Researcher: The target is a peptidoglycan binding domain-containing protein from Sphingomonadales.

Target sequence: MGPGIATGFLQRSLNALNRNGRDFTEIAVDRQIGGKTLAALQTFLQRRRPDGETILLKAVEALQGARYIKLAEQRPANEAFLYGWLAHRIS

Starting minibinder: QKKKKIDPEEEFELFNQFRNKAEAIIRNAPAGTTTTSVVKKVVKVIEKVAKKNGRDPFDNVRVIIVLIRVIVKALKKKEKKQ

Co-folded model of the target and the binder:
């Protein structure tokens, strides 16, 4: 657990935005930056212009926000991480 | 008691190293270099820097954001050349 959590967010976001496999062949959520993940990311960004970058970033940040909320729910001491992360998000 | 958490200044510096190296790779890419080749080089540099610091860079969403933006820059650079 732990390694590649943010890569997992990327992979989940790409698959969710992939219009039922229209833009690329869905990828495994294996938390590793490999050739298949890089190809999917590149294809998504090529095909979903001009807004694809912004939408993908929003999806990844949403998953990270959900993670911080989960951590805060599990232990009150983690609330500072959630508050700080939200306060410093790019609008 | 000694804290175990990563120093925020150390994390910020590592993030800047990733961004600076990634941008330099794109800026200095020779003519005819494919977007895929550039992206592979960026990933390798990020992994190398993080591994030497005992960290997995792909646990950090900010690193993923840099990767996305680097790919967009590489795609735009290729379009201008055509």

Every structure and binding effect discussed here is computed rather than measured.

The first trial is K21E/T36S. Binder Lys21 in helix 1 has no lasting target contact, while Thr36 in helix 2 hydrogen-bonds to target Gln42. What's the predicted verdict: tighter, looser or the same?

Modeller: About the same, so the starting design remains the baseline. Glu21 stays clear of the target, and Ser36 only grazes Gln42, suggesting that this hydrogen bond is dispensable.

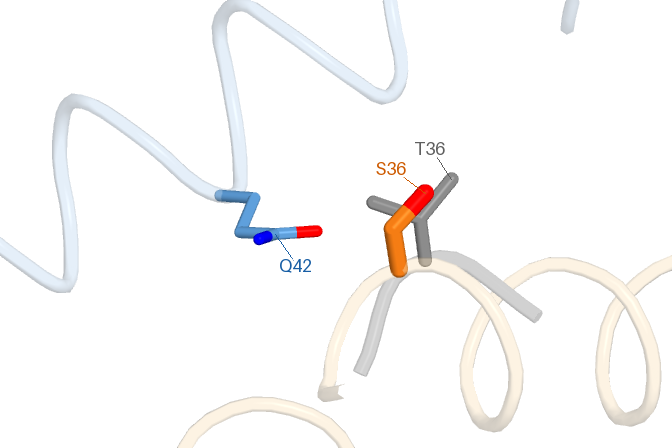
T36S beside target Gln42, with the old side chain gray, the new one orange and target residues blue. Here and below, any dashes link polar atoms that lie close in one sampled model; the description keeps to bonds found in a majority of the models.

Researcher: In T36L/D56Y, Thr36 changes along with the binder's loop residue Asp56, which touches target Pro3 and hydrogen-bonds to the Gly4 backbone. Does the target get a stronger partner?

Modeller: No, a weaker one is predicted, with no reliable placement. Both positions trade small polar side chains for bulkier ones, which may fit poorly, but neither can be singled out.

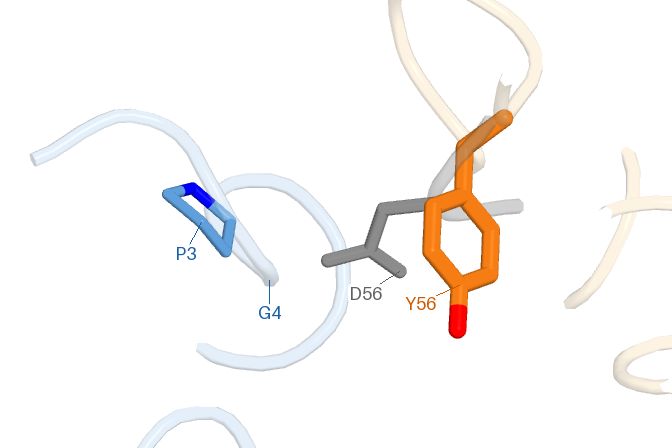
D56Y laid onto the earlier design's pose, near target Pro3 and Gly4.

Researcher: L67A/I68M alters binder helix 3. Both old residues touch target Leu41, and Ile68 also meets Leu45, Leu56 and Leu57. Is the target held more firmly?

Modeller: No, less firmly in the prediction, and the binding geometry becomes uncertain. Alanine shortens one side chain and methionine makes the other more flexible, plausibly loosening the fit against this leucine-rich surface.

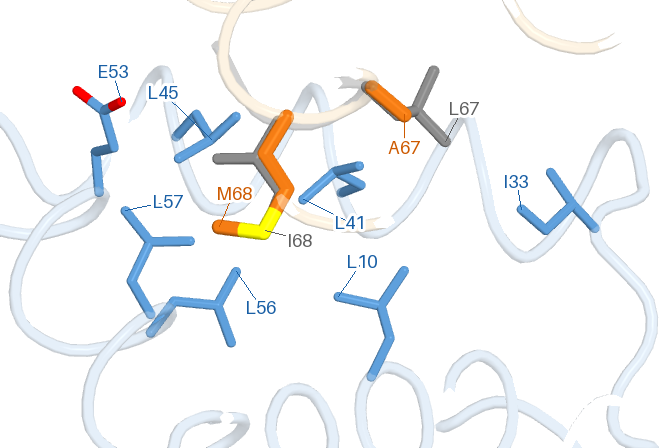
L67A/I68M facing target Leu41, Leu45, Leu56 and Leu57.

Researcher: Should D59W/I64R/E79Y go into affinity maturation? The binder's loop residue Asp59 touches target Pro3 and hydrogen-bonds to the Gly4 and Ile5 backbone. In helix 3, Ile64 rests on target Ala6 and Leu10, and Glu79 forms a salt bridge with target Arg49.

Modeller: No, it seems to undermine predicted binding, and no dependable pose emerges. Placing a charge on a nonpolar patch, losing the salt bridge or crowding the loop could each contribute.

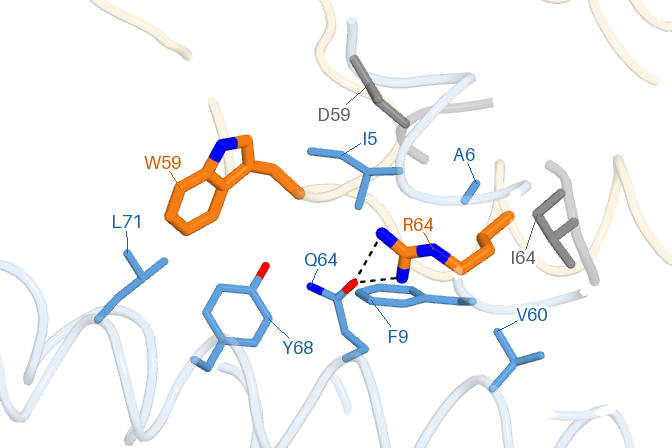
D59W/I64R with target residues including Ile5, Ala6, Phe9 and Val60.

Researcher: What happens with T35F/F58M? Binder Thr35 in helix 2 touches target Gln42. Phe58, in the loop, lies against target Ile33 and hydrogen-bonds through its backbone to Ala6 and Thr7.

Modeller: Predicted binding decreases, and the pose is unresolved. Methionine retains the backbone groups, but the ring may have helped position them. Extra bulk at binder position 35 is another possible cause.

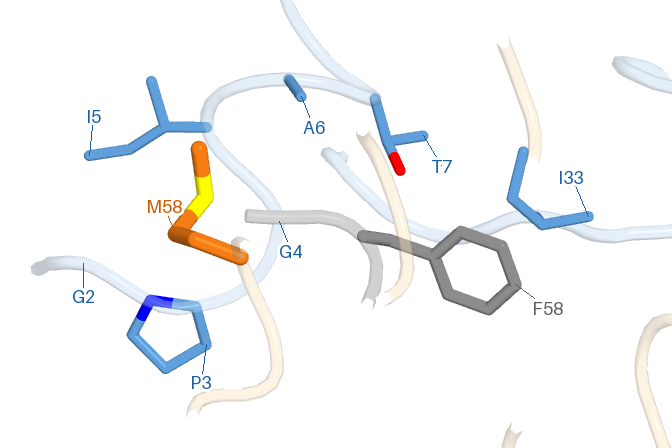
F58M overlaid on the earlier design's pose, near target Ala6, Thr7 and Ile33.

Researcher: Would you expect Q17E/N60S/I71T to help engagement? Binder Gln17 in helix 1 makes no regular contact, loop residue Asn60 brushes target Ala6, and Ile71 in helix 3 meets target Leu41, Gln42 and Leu45.

Modeller: Yes, it should help, and this becomes the baseline. Glu17, Ser60 and Thr71 keep their predecessors' contact patterns, while binder Ile68 trades target Leu45 for Leu10. The smaller, still branched threonine may let the helix settle differently, though the contacts don't clearly explain the gain.

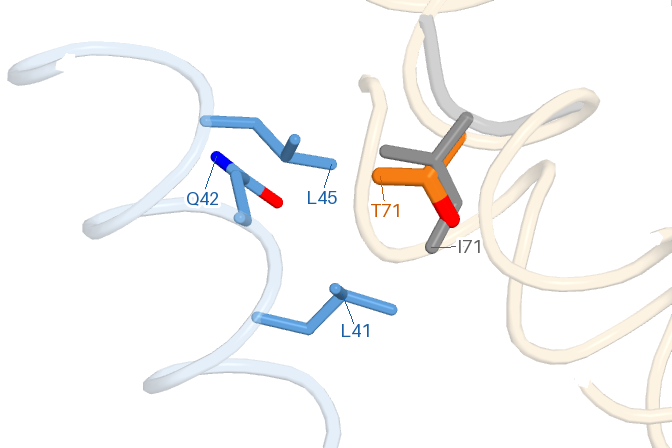
I71T against target Leu41, Gln42 and Leu45.

Researcher: Give me a verdict on K5F/D7G/L75R. Binder Lys5 and Asp7, in the N-terminal loop, have no lasting contacts, and Leu75 in helix 3 touches target Leu45 and Gln46.

Modeller: Predicted binding is about the same, so the baseline stays. Phe5 and Gly7 remain off the interface. Arg75 hydrogen-bonds to the target's Leu45 backbone but lies against its Arg49, so repulsion may offset the new bond.

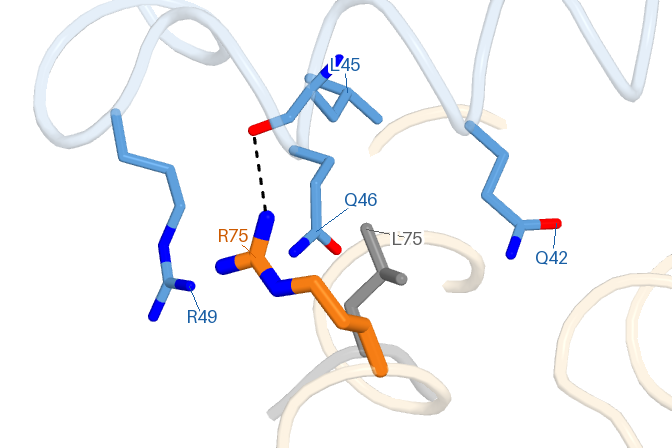
L75R near target Leu45, Gln46 and Arg49.

Researcher: Does V39Q/R62Y/I64F make a stronger partner? Binder Val39 in helix 2 touches target Leu38. In helix 3, Arg62 sits near the like-charged target Arg89, and Ile64 contacts Ala6 and Leu10.

Modeller: No, a roughly equivalent one is predicted, and it isn't kept. Gln39 hydrogen-bonds to the target's Leu38 backbone, Tyr62 hydrogen-bonds to its Trp85 and touches Ile90, and Phe64 additionally reaches Thr7 and Ile33. Binder Val43 loses target Leu38, but the contacts don't really explain why these additions bring no gain.

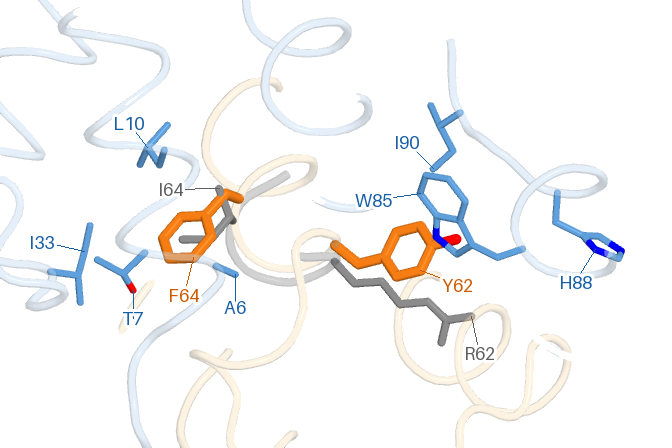
R62Y/I64F among target Ala6, Thr7, Leu10, Ile33, Trp85 and Ile90.

Researcher: I'm curious whether K3Y/V72A/L75I holds the target more firmly. Binder Lys3 is off the interface. In helix 3, Val72 touches target Leu45 and Glu53, and Leu75 touches Leu45 and Gln46.

Modeller: Yes, more firmly by prediction, making this the baseline. Tyr3 stays unengaged and Ala72 keeps only Glu53. Ile75 adds target Gln42, and binder Arg69 reaches target Leu57. Reshaping this helix face may seat it better, although no substitution is isolated.

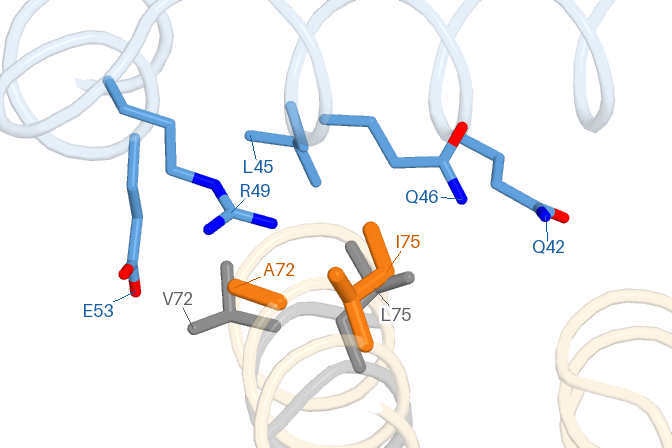
V72A/L75I facing target Gln42, Leu45, Gln46 and Glu53.

Researcher: Should D56E/L67N/E79Q go forward? Binder Asp56 now just skims target Gly2, Pro3 and Gly4, Leu67 rests on target Leu38 and Leu41, and Glu79 pairs with Arg49.

Modeller: No, it seems to undermine predicted binding severely, leaving no trustworthy pose. Asparagine puts a polar amide against leucines and glutamine removes the salt bridge's negative charge, both plausible costs.

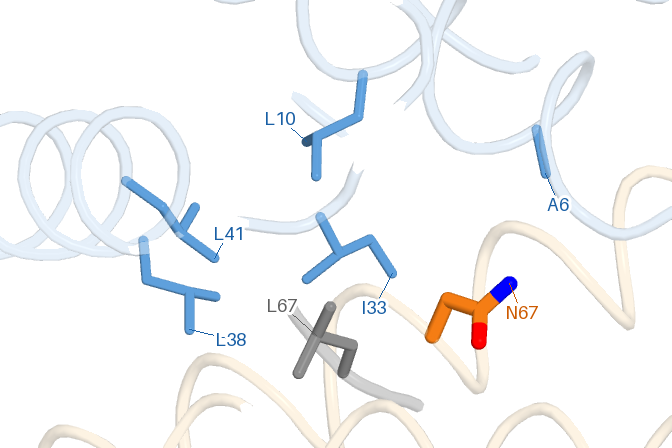
L67N near target Leu38 and Leu41.

Researcher: What happens if I introduce I68N/T71G? Binder Ile68 contacts target Leu10, Leu56 and Leu57, and Thr71 contacts Leu41 and Leu45.

Modeller: Predicted binding decreases sharply, and the binder has no settled placement. The pair probably strips nonpolar contact from the middle of the interface, and glycine may also destabilize helix 3.

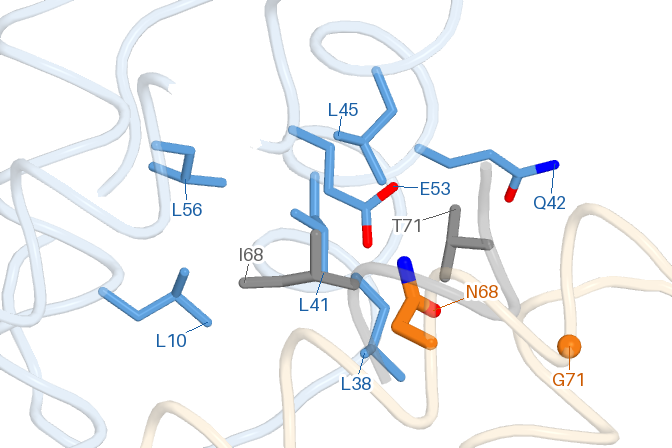
I68N/T71G facing target Leu10, Leu41, Leu45 and Leu56.

Researcher: Would D59L/S60V/E79A help engagement? Binder Asp59 lightly touches target Gly2, Pro3, Gly4 and Ala6, Ser60 grazes Ala6, and Glu79 pairs with Arg49.

Modeller: No, it should hinder engagement. Leu59 makes no stable contact, Val60 presses against target Pro3 and Ala6, and Ala79 hardly reaches Arg49. The pose shifts, with binder Phe58 leaving target Ile33 for Tyr68. The missing salt bridge or the bulkier loop could be responsible.

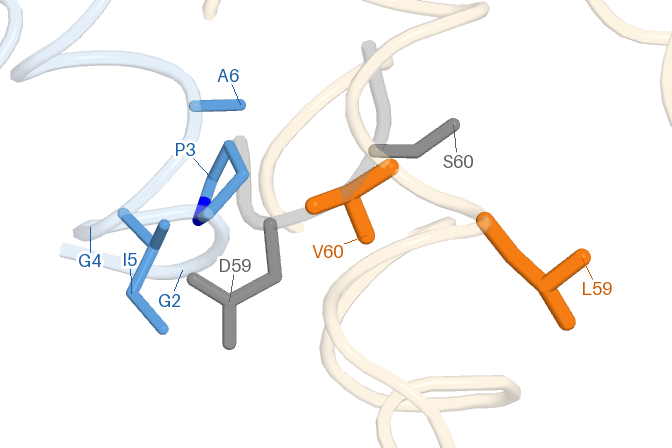
D59L/S60V beside the target stretch from Gly2 to Ala6.

Researcher: And D59L/A72Y: tighter, looser or the same? Binder Asp59 skims the target's N-terminal stretch, and Ala72 touches target Glu53.

Modeller: About the same in the prediction, so the baseline holds. Leu59 touches target Met1, and Tyr72 spreads across Leu45, Arg49 and Glu53. Binder position 72 evidently has room for a ring, and D59L looks less likely to explain the previous loss by itself.

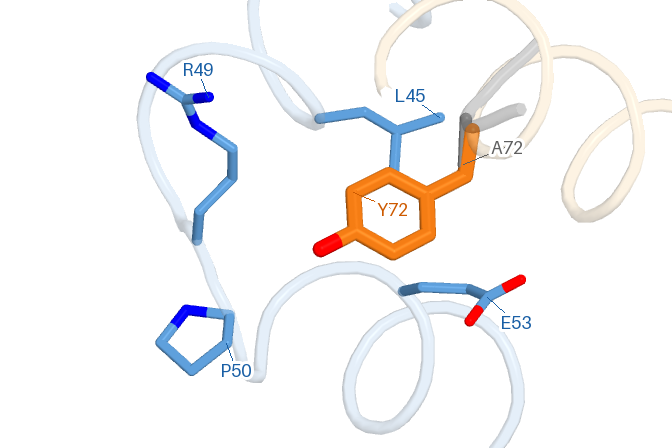
A72Y near target Leu45, Arg49 and Glu53.

Researcher: Could you check whether F58V/V61T/R69Y makes a stronger partner? Binder Phe58 touches target Ile33. In helix 3, Val61 meets target Phe9, Val60 and Gln64, and Arg69 lies on Leu57.

Modeller: No, a weaker one is predicted. Val58 keeps Ile33 and adds target Gly4. Thr61 hydrogen-bonds to Gln64 but loses Phe9, while Tyr69 leaves Leu57 and only brushes target Glu53. The lost nonpolar contacts may outweigh those gained.

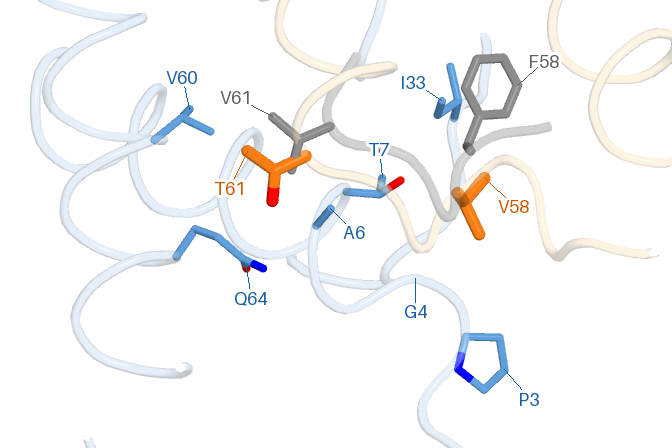
F58V/V61T near target Gly4, Ile33, Val60 and Gln64.

Researcher: Does D59G/K76R leave the target bound more firmly? Binder Asp59 has only glancing contacts, and Lys76 in helix 3 forms a salt bridge with target Glu53.

Modeller: Yes, more firmly as modelled, and it becomes the baseline. Gly59 has no persistent contact, and Arg76 keeps the salt bridge. Glycine might ease the loop's turn, or arginine might pair better with glutamate, but the contacts don't settle it.

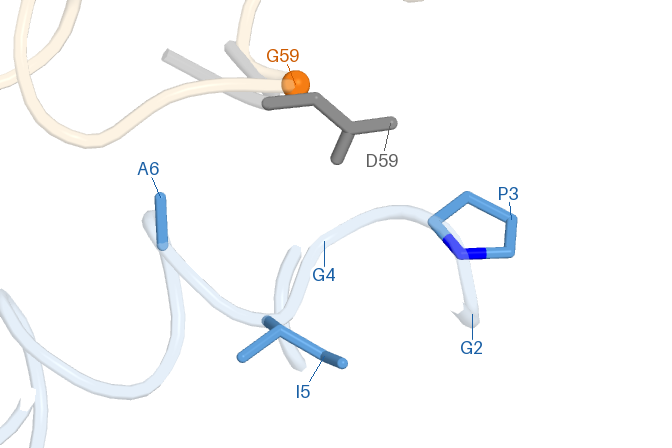
D59G beside target Gly2, Pro3, Gly4, Ile5 and Ala6.

Researcher: Should V43A/D56P/V70L go into affinity maturation? Binder Val43 in helix 2 touches target Ile33 and Leu38, Asp56 touches Pro3, and Val70 in helix 3 has no regular target contact.

Modeller: Yes, it seems to boost predicted binding, so it is the new baseline. Ala43 keeps only Leu38, neither Pro56 nor Leu70 engages the target, and binder Val61 gains target Ala6. The benefit may be internal, since proline stiffens loops and alanine and leucine suit helices better than valine.

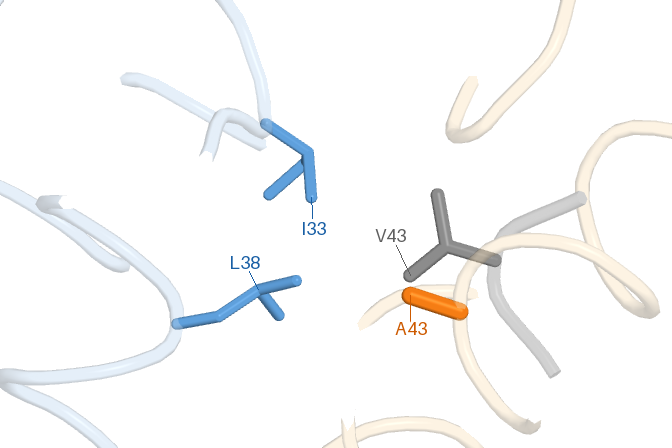
V43A near target Ile33 and Leu38.

Researcher: What happens with F58L/A72P/E79Q? Binder Phe58 rests on target Ile33, Ala72 touches Glu53, and Glu79 pairs with Arg49.

Modeller: Predicted binding falls steeply, with no credible pose. Proline probably disrupts helix 3, though the ring and the charge are lost at the same time.

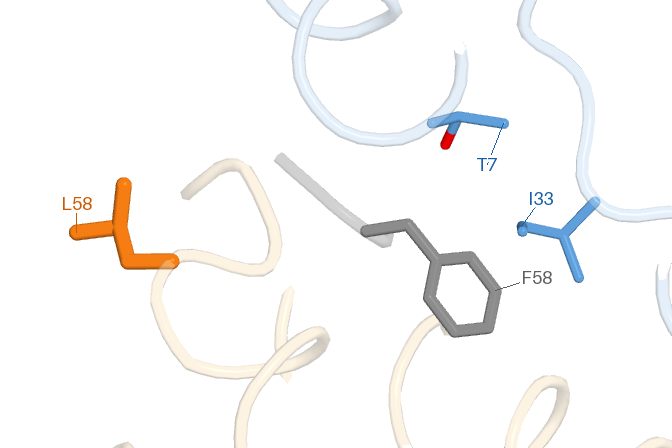
F58L laid onto the earlier design's pose, near target Thr7 and Ile33.

Researcher: Which design is best overall?

Modeller: The one carrying Q17E/N60S/I71T, K3Y/V72A/L75I, D59G/K76R and V43A/D56P/V70L. It is predicted to bind far better than the start, with a confidently modelled interface.

Final sequence: QKYKKIDPEEEFELFNEFRNKAEAIIRNAPAGTTTTSVVKKVAKVIEKVAKKNGRPPFGSVRVIIVLIRLTAKAIRKKEKKQ

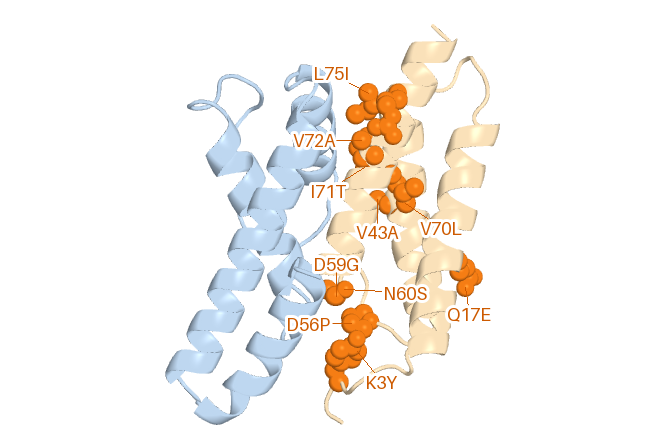
The final complex, with the target pale blue, the binder pale orange and side chains that differ from the start as orange spheres.

Researcher: So what does this target want from a binder?

Modeller: The predictions favor a largely nonpolar face on binder helix 3. Val61, Ile64, Ile65, Leu67 and Ile68 cover target Ala6, Phe9, Leu10, Leu38, Leu41, Leu56, Leu57 and Val60. Further along, compact Thr71, Ala72 and Ile75 fit the surface around target Leu41, Leu45 and Glu53. Opposite charges finish the interface, with binder Arg76 meeting target Glu53 and binder Glu79 meeting target Arg49.

Helix 2 contributes small side chains, Thr35 and Thr36 at target Gln42, and Val39 and Ala43 at Leu38. In the binder's loop, the predictions favor Phe58 against target Ile33, flanked by Pro56, Gly59 and Ser60.

They argue against charge at binder position 64, polar or shortened side chains at 67 and 68, and glycine or proline within the contact face of helix 3. Every variant replacing Phe58 or Glu79 also fares worse, while extra aromatic contacts bring no reliable gain. Because substitutions always come in groups, each single-position preference remains an inference.